# Shaping a minibinder for a mycobacterial nitroreductase

This site on the deazaflavin-dependent nitroreductase of Mycobacteriaceae mixes aromatic rings with acidic side chains and polar backbone. A binder has to cover oily surface while compensating any polar group it takes away from water. The structures here are models and the outcomes are computed, so read every binding effect as a prediction.

Target sequence: MTELNDPAGFHANVMTQIRETGGADGFFAQFDMLILHTVGAKSGESRQNPMAYQPGEDGGEFYVFASNNGRDTSSAWYHNALAHPEKVSVEIGGDHYPVTVRDVVGEERDRIYARQAERFENFAEYERKTTRVIPVLGLTRVD

Starting 65-residue binder: MSLEELILKAILENPEFKDYFKEIMKFVKKMSPEKEKKLLEDFKENPERALLKAIYAIKIVLFNQ

Here is the predicted structure of the unmutated complex.
């Protein structure tokens, strides 16, 4: 279908489905899904990116992965979130709220990433594709 | 009809998506029985829509994150 070859239409369809179901319906139910809101690092323009997240074990912080399909650079949303961390928010389960942004590093990053790779083989494949340390952002609800 | 057979039928009726069959089945094989049952009903009700939703999910998680 033509929408699958149109990135903007594709993202709009995914975001609509996340907003309608909270990511709990159909094939999406395998993933915990959110819509990340950032502003462009240079432009300051609003950006929205649907993605999977990993709930934290204590329920306070959750994680997103700048995997970029295992390429040697991170996706724009990662750079946007670090450039303007005070303007980052998420849509989860019909709620929209601001979050703090933490760049997770070292052994903590490795444990969180390994947990993701245990559930989703593709994340293990990404680490084999690149020498880049794939970033992990920790997000915590504000308010 | 099994979920695998329904997915295959949907792919055969929409052959532009043939390369997604193996990717979809990777996730189906890891699903809980409860989630598999719900997905089976989705494919019974509207196979083309169910297929497209699966493809959207796979592309987001694998290619656009």
């Amino acid at each position: 279908m033509t929408e699958l070859n149109d990135p903007a239409g594709f993202h709009a369809n995914v975001m609509t489905q996340i907003r309608e179901t909270g990511g709990a319906d159909g094939f999406f139910a395998q993933f915990d899904m959110l819509i990340l809101h950032t502003v462009g690092a240079k432009s300051g323009e609003s950006r929205q990116n649907p993605m999977a997240y990993q709930p934290g074990e204590d329920g306070g912080e959750f994680y997103v992965f700048a995997s970029n399909n295992g390429r040697d650079t991170s996706s724009a949303w990662y750079h946007n979130a670090l450039a303007h961390p005070e303007k980052v928010s998420v849509e989860i389960g019909g709620d929209h709220y601001p979050v703090t942004v933490r760049d997770v590093v070292g052994e903590e990053r490795d444990r969180i990433y390994a947990r993701q790779a245990e559930r989703f083989e593709n994340f293990a494949e990404y680490e084999r594709k690149t020498t880049r340390v794939i970033p992990v952002l920790g997000l915590t609800r504000v308010d | 009809m099994s979920l695998e057979e329904l997915i295959l039928k949907a792919i055969l009726e929409n052959p532009e998506f043939k390369d997604y069959f193996k990717e979809i089945m990777k996730f189906v094989k890891k699903m809980s029985p409860e989630k598999e049952k719900k997905l089976l009903e989705d494919f019974k009700e509207n196979p083309e829509r169910a297929l497209l939703k699966a493809i959207y999910a796979i592309k987001i998680v694998l290619f656009n994150q």

Each variant changes the binder in the running best, initially the starting design.

## Glutamate 16 to lysine

The binder's loop residue Glu16 only grazes target Met1. How does the lysine variant bind compared with the running best?

Result: About equally well, by prediction, so the change is set aside. Lys16 finds no lasting partner, suggesting that charge matters little here.

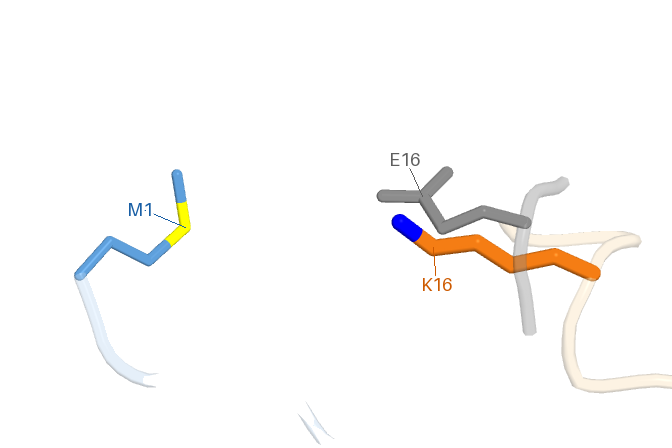
Glutamate 16 to lysine beside target Met1, with the old side chain gray, the new one orange and target residues blue. Throughout, dashed lines are the polar contacts of just the one model drawn; the text goes by what most predictions agree on, which may be fewer bonds.

## Leucine 39 to phenylalanine, isoleucine 58 to valine, lysine 59 to tyrosine, leucine 62 to aspartate

Leu39 in helix 3 and Ile58 in helix 4 both meet target Phe27. Lys59 contacts target Leu4 and Phe10, and Leu62 target Asn122 and Tyr126. Is binding worse or better with these changes?

Result: Predicted to be worse, so they are dropped. No reliable pose emerges. Burying aspartate may be costly, but no single change can be blamed.

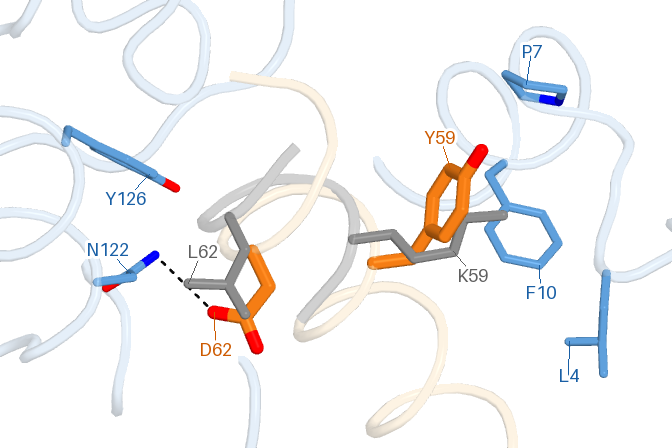
Leucine 62 to aspartate and lysine 59 to tyrosine, with target Leu4, Phe10, Asn122 and Tyr126.

## Tyrosine 56 to glutamine, leucine 62 to phenylalanine, phenylalanine 63 to arginine, asparagine 64 to arginine

Along helix 4, Tyr56 covers target Leu4, Phe10, Asn13 and Val14. Leu62 meets target Asn122, Phe63 meets target Asn69, and Asn64 brushes target Phe10. Would this variant outcompete the running best?

Result: Yes, it is predicted to, and it becomes the running best. Phe62 reaches target Phe31, Phe120 and Phe123. Gln56 hydrogen-bonds to target Gln17, and the Arg64 backbone to target Ser75, while Arg63 makes little contact. Filling the aromatic cluster plausibly helps, though its share is not isolated.

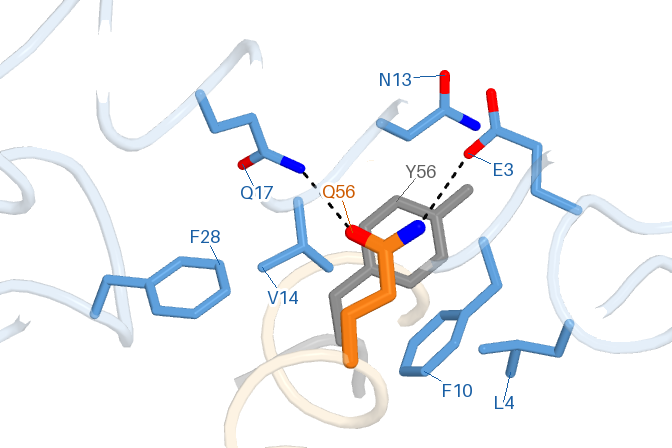
Tyrosine 56 to glutamine, with target Phe10, Asn13, Val14 and Gln17.

## Phenylalanine 17 to tyrosine, lysine 53 to asparagine

Loop residue Phe17 rests on target Leu4. Lys53 in helix 4 touches target Gln17 and forms a salt bridge with target Asp25. True or false: this variant no longer binds as well as the running best?

Result: False; predicted binding improves, and both changes stay. Tyr17 adds target Met1. Asn53 hydrogen-bonds to target Gln17 and the target Phe27 backbone, and lies against target Phe28. Together these may outweigh the lost salt bridge.

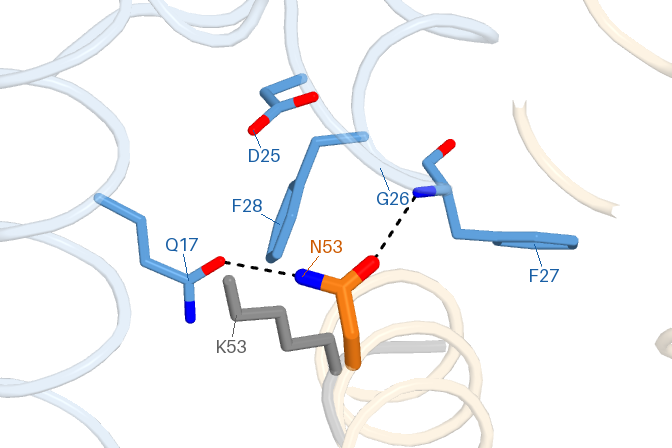
Lysine 53 to asparagine, with target Gln17, Asp25, Phe27 and Phe28.

## Lysine 59 to glutamate

Lys59 in helix 4 hydrogen-bonds to the target Leu4 backbone and leans on target Phe10. Does glutamate improve, impair or maintain binding?

Result: It is expected to improve it, and is kept. Glu59 retains target Phe10 but loses the hydrogen bond, and binder Leu52 and Arg64 also lose contacts. These losses leave the gain unexplained.

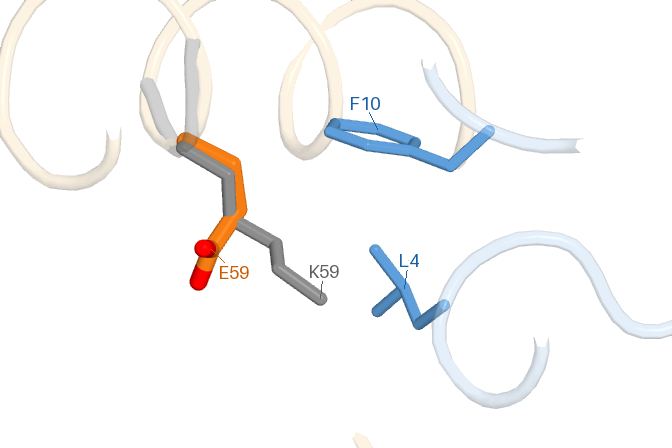
Lysine 59 to glutamate, with target Leu4 and Phe10.

## Alanine 54 to lysine, valine 61 to tryptophan

In helix 4, Ala54 faces target Phe27, and Val61 sits among target Phe31, Met33 and Ala52. Does this variant outperform the running best?

Result: No, it is predicted to fall far short and is discarded. Its placement is uncertain. Either larger side chain could crowd the helix off the target.

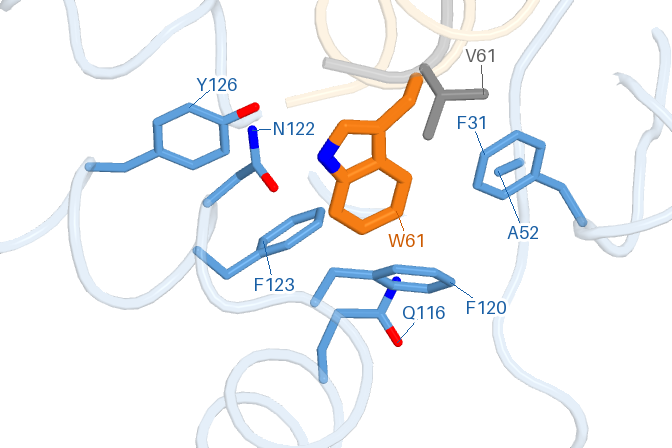
Valine 61 to tryptophan, laid onto the earlier pose, with target Phe31, Ala52, Phe120 and Phe123.

## Isoleucine 60 to threonine

Ile60 in helix 4 touches target Phe10, Val14 and Pro50. How does the threonine variant compare with the running best?

Result: Modelled binding is about the same, so isoleucine stays. Thr60 loses target Phe10 but holds the other two, and binder Tyr20 gains target Leu4. Threonine's similar branching may preserve enough of the fit.

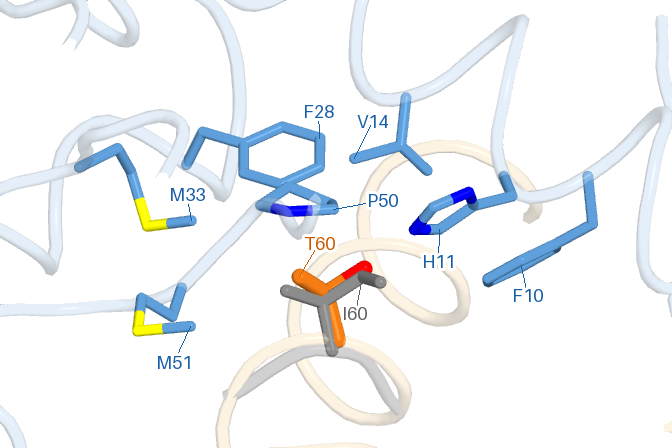
Isoleucine 60 to threonine, with target Phe10, Val14 and Pro50.

## Glutamine 56 to tyrosine, arginine 63 to tyrosine

Gln56 hydrogen-bonds to target Glu3, Asn13 and Gln17, while Arg63 skims target Asn69 and Arg71. Is binding worse or better with two tyrosines?

Result: Neither, by prediction, and the running best stands. Tyr56 covers target Leu4, Phe10, Asn13 and Val14, and Tyr63 meets target Asn69. Ring packing may offset the lost hydrogen bonds.

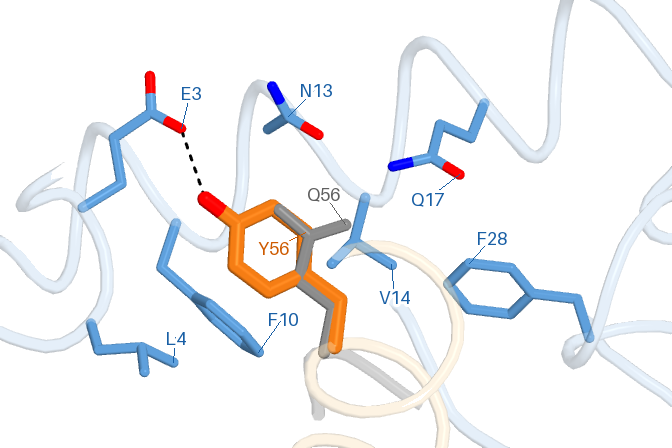
Glutamine 56 to tyrosine, with target Glu3, Phe10, Asn13 and Gln17.

## Tyrosine 20 to isoleucine, lysine 26 to asparagine, methionine 31 to serine, glutamine 65 to isoleucine

In helix 2, Tyr20 grazes target Leu4, and Lys26 the region around target Glu121. Loop residue Met31 covers target Phe27 and Gln30. Terminal Gln65 hydrogen-bonds to the target backbone at Ala52 and Phe65. Would this variant outcompete the running best?

Result: No, it is predicted to lose heavily and is dropped. Ile20 and Asn26 lack stable contacts, while Ser31 hydrogen-bonds to target Gln30 but leaves target Phe27. Ile65 cannot make glutamine's side-chain hydrogen bonds, which may account for part of the loss.

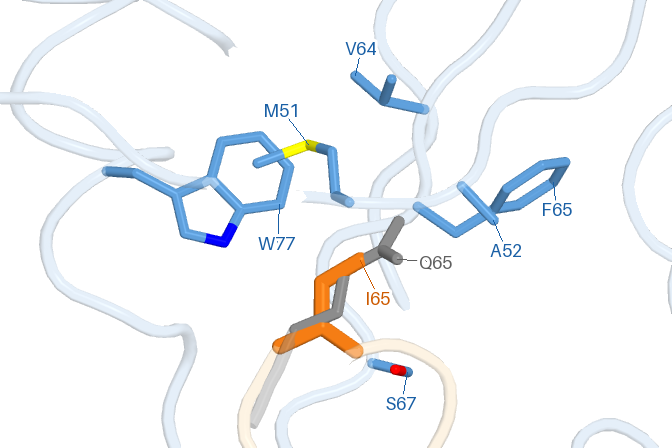
Glutamine 65 to isoleucine, with target Met51, Ala52, Phe65 and Trp77.

## Phenylalanine 27 to valine

The binder's Phe27, in helix 2, contacts target Phe27, Gln30, Phe31 and Phe120. True or false: valine here weakens binding?

Result: False; computed binding is better, and valine is kept. Val27 gives up only target Phe120, and binder Lys30 gains a hydrogen bond to the target Glu118 backbone. The smaller residue may let the helix settle more comfortably.

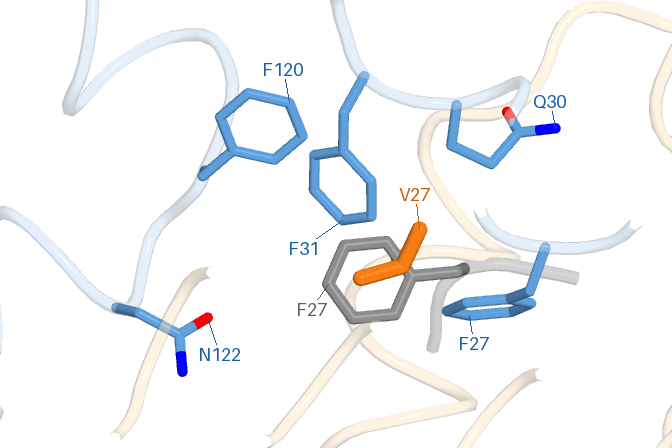
Phenylalanine 27 to valine, with target Phe27, Gln30, Phe31 and Phe120.

## Isoleucine 24 to phenylalanine, isoleucine 60 to leucine, arginine 63 to histidine, glutamine 65 to methionine

Ile24 in helix 2 meets target Phe27, and Ile60 target Phe10, Val14 and Pro50. Arg63 brushes the loop around target Asn69, while Gln65 bonds to the target backbone. Do these changes improve, impair or maintain binding?

Result: They are expected to impair it and are rejected. Phe24 keeps its partner and His63 hydrogen-bonds to target Asn69, but Leu60 loses target Val14. Met65 forfeits the bonds to target Ala52 and Phe65, again suggesting that the amide matters.

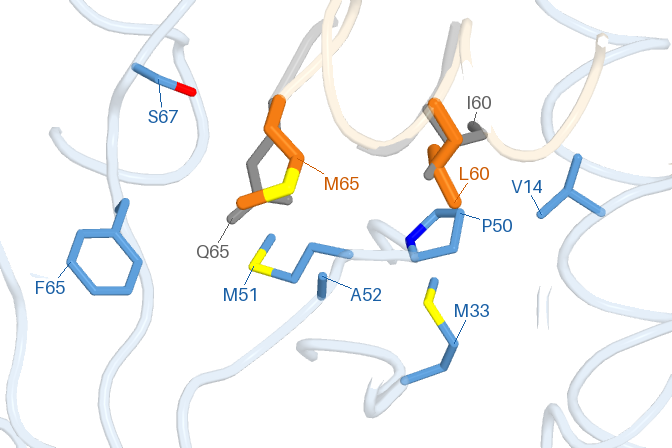
Glutamine 65 to methionine and isoleucine 60 to leucine, with target Val14, Pro50, Ala52 and Phe65.

## Glutamate 23 to leucine, leucine 39 to phenylalanine, alanine 57 to methionine, arginine 63 to leucine

Glu23 in helix 2 grazes target Asn122, and Arg63 the loop around target Arg71. Leu39 meets target Phe27, and Ala57 in helix 4 faces target Phe27, Phe28 and Phe31. Does this variant outperform the running best?

Result: No, it underperforms in the prediction and is left behind. Leu23 and Phe39 keep the same partners, and the Leu63 backbone bonds to target Arg71. Met57 adds target Val14 and Met33, yet binder Asn53 and Gln56 each lose a hydrogen bond, perhaps because its bulk shifts the helix.

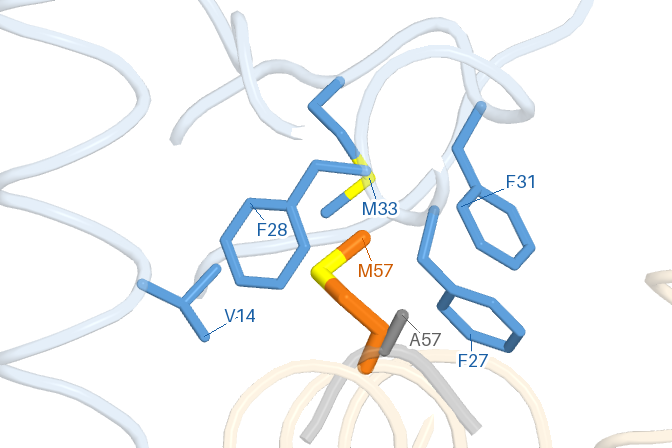
Alanine 57 to methionine, with target Val14, Phe27, Phe28, Phe31 and Met33.

## Lysine 26 to methionine

Lys26 in helix 2 now forms salt bridges with target Glu121 and Glu125. How does the methionine variant bind compared with the running best?

Result: More tightly, by prediction, and it is carried forward. Met26 lies against target Phe120, Glu121 and Asn122. Covering this surface may be worth more than salt bridges that compete with water.

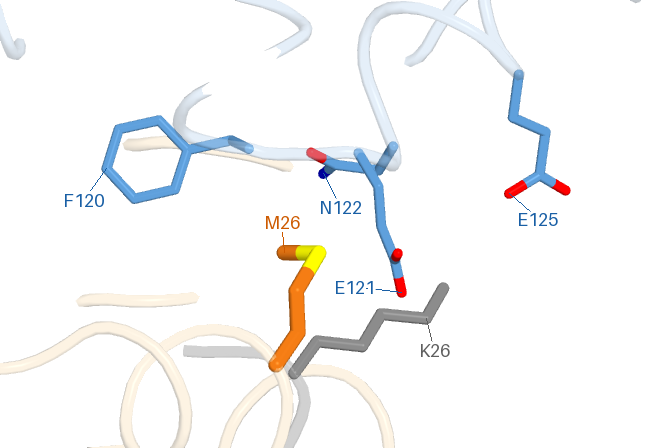
Lysine 26 to methionine, with target Phe120, Glu121, Asn122 and Glu125.

## Methionine 31 to isoleucine, leucine 52 to isoleucine, isoleucine 55 to valine, isoleucine 60 to threonine

Met31 touches target Gln30. In helix 4, Leu52 has no lasting partner, Ile55 skims target Leu4, and Ile60 meets target Phe10, Val14 and Pro50. Is binding worse or better with these changes?

Result: Better in the model, and all four stay. Ile52 reaches target Met1 and Val55 settles on target Leu4, while Ile31 loosens and Thr60 loses target Phe10. Threonine alone made little difference earlier, so a closer fit at the target's N-terminus may contribute.

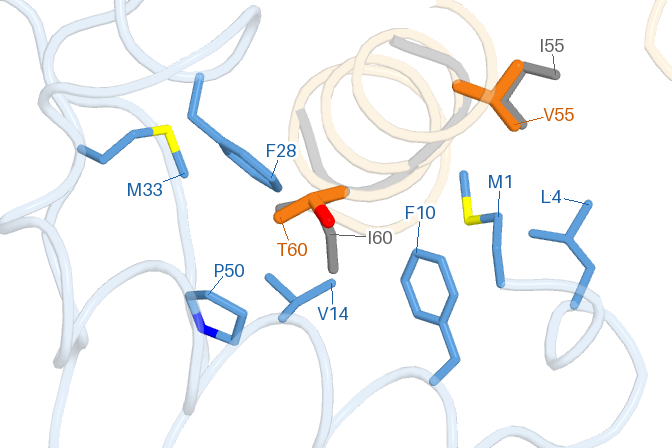
Isoleucine 60 to threonine and isoleucine 55 to valine, with target Leu4, Phe10, Val14 and Pro50.

## Leucine 39 to isoleucine

Leu39 in helix 3 rests on target Phe27 and Gln30. Would the isoleucine variant outcompete the running best?

Result: No, it is expected to lose, so leucine stays. Ile39 has the same partners, so contacts offer no explanation. Its branching near the backbone may suit the helix less well.

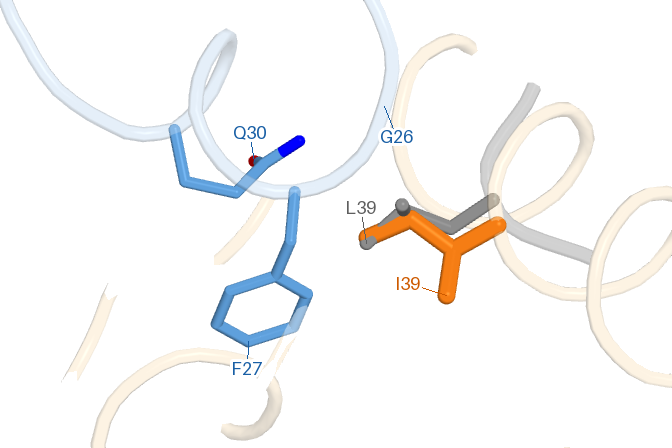
Leucine 39 to isoleucine, with target Gly26, Phe27 and Gln30.

## Glutamine 56 to tyrosine

Gln56 touches target Phe10 and Phe28 and hydrogen-bonds to target Asn13 and Gln17. True or false: with tyrosine, the binder no longer binds as well?

Result: False; predicted binding is about equal, and glutamine stays. Tyr56 hydrogen-bonds to target Glu3 instead and contacts target Thr2, Phe10, Asn13 and Phe28, apparently an even trade.

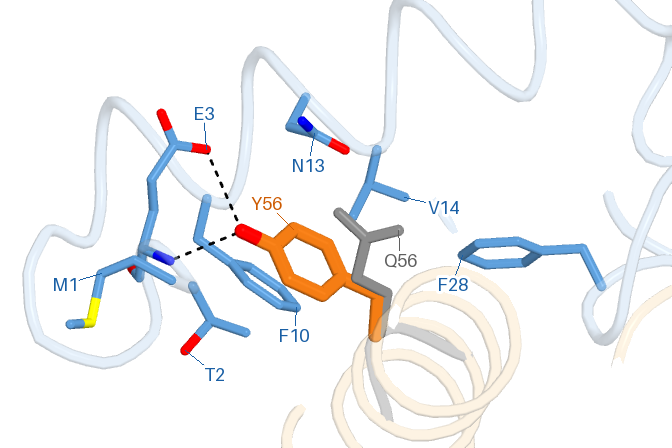
Glutamine 56 to tyrosine, with target Thr2, Glu3, Phe10, Asn13 and Phe28.

## Lysine 30 to leucine, leucine 39 to lysine, threonine 60 to lysine, glutamine 65 to glutamate

Lys30 bonds to the target backbone at Glu118, as Gln65 does at Ala52 and Phe65. Leu39 covers target Phe27 and Gln30, and Thr60 target Val14 and Pro50. Do these changes improve, impair or maintain binding?

Result: They are predicted to impair it severely and are discarded. No dependable pose is found. Charges on oily surfaces and lost hydrogen-bond donors are both plausible causes.

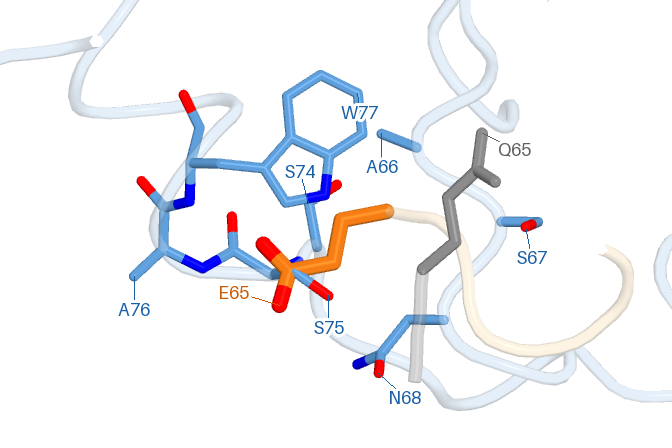
Glutamine 65 to glutamate, laid onto the earlier pose, with target Ser67, Ser75 and Trp77.

## What does this target want from a binder?

The overall best is the variant that brings in Ile31, Ile52, Val55 and Thr60 on top of the earlier retained changes. It is predicted to bind far better than the start, with a confidently modelled interface.

Final sequence: MSLEELILKAILENPEYKDYFKEIMMVVKKISPEKEKKLLEDFKENPERALINAVQAIETVFRRQ

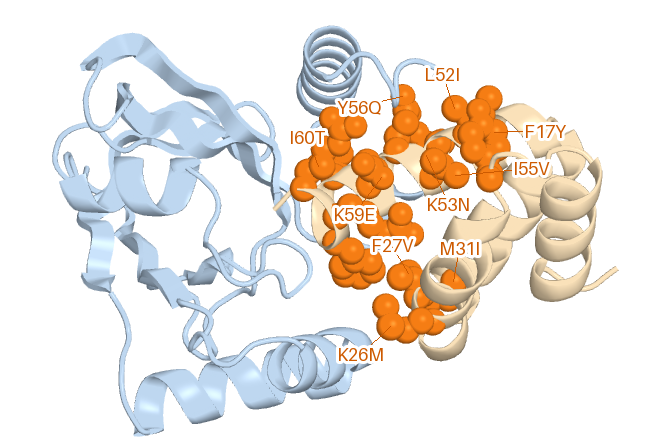
The final complex, with the target pale blue, the binder pale orange and side chains that differ from the start as orange spheres.

The predictions favor an interface carried by helix 4. Small Ala54, Ala57 and Val61 fit against the surface around target Phe27 and Phe31, while Phe62 joins target Phe31, Phe120 and Phe123. Amides at binder positions 53 and 65 hydrogen-bond to the target backbone. These preferences are inferred from grouped changes.

Single changes favor Met26, Val27, Leu39 and Glu59 in the binder. Position 56 accepts glutamine or tyrosine, and position 60 isoleucine or threonine.

The predictions disfavor isoleucine at binder position 39, along with combinations that enlarge 54, 57 or 61, put charge at 39, 60 or 62, or replace Gln65.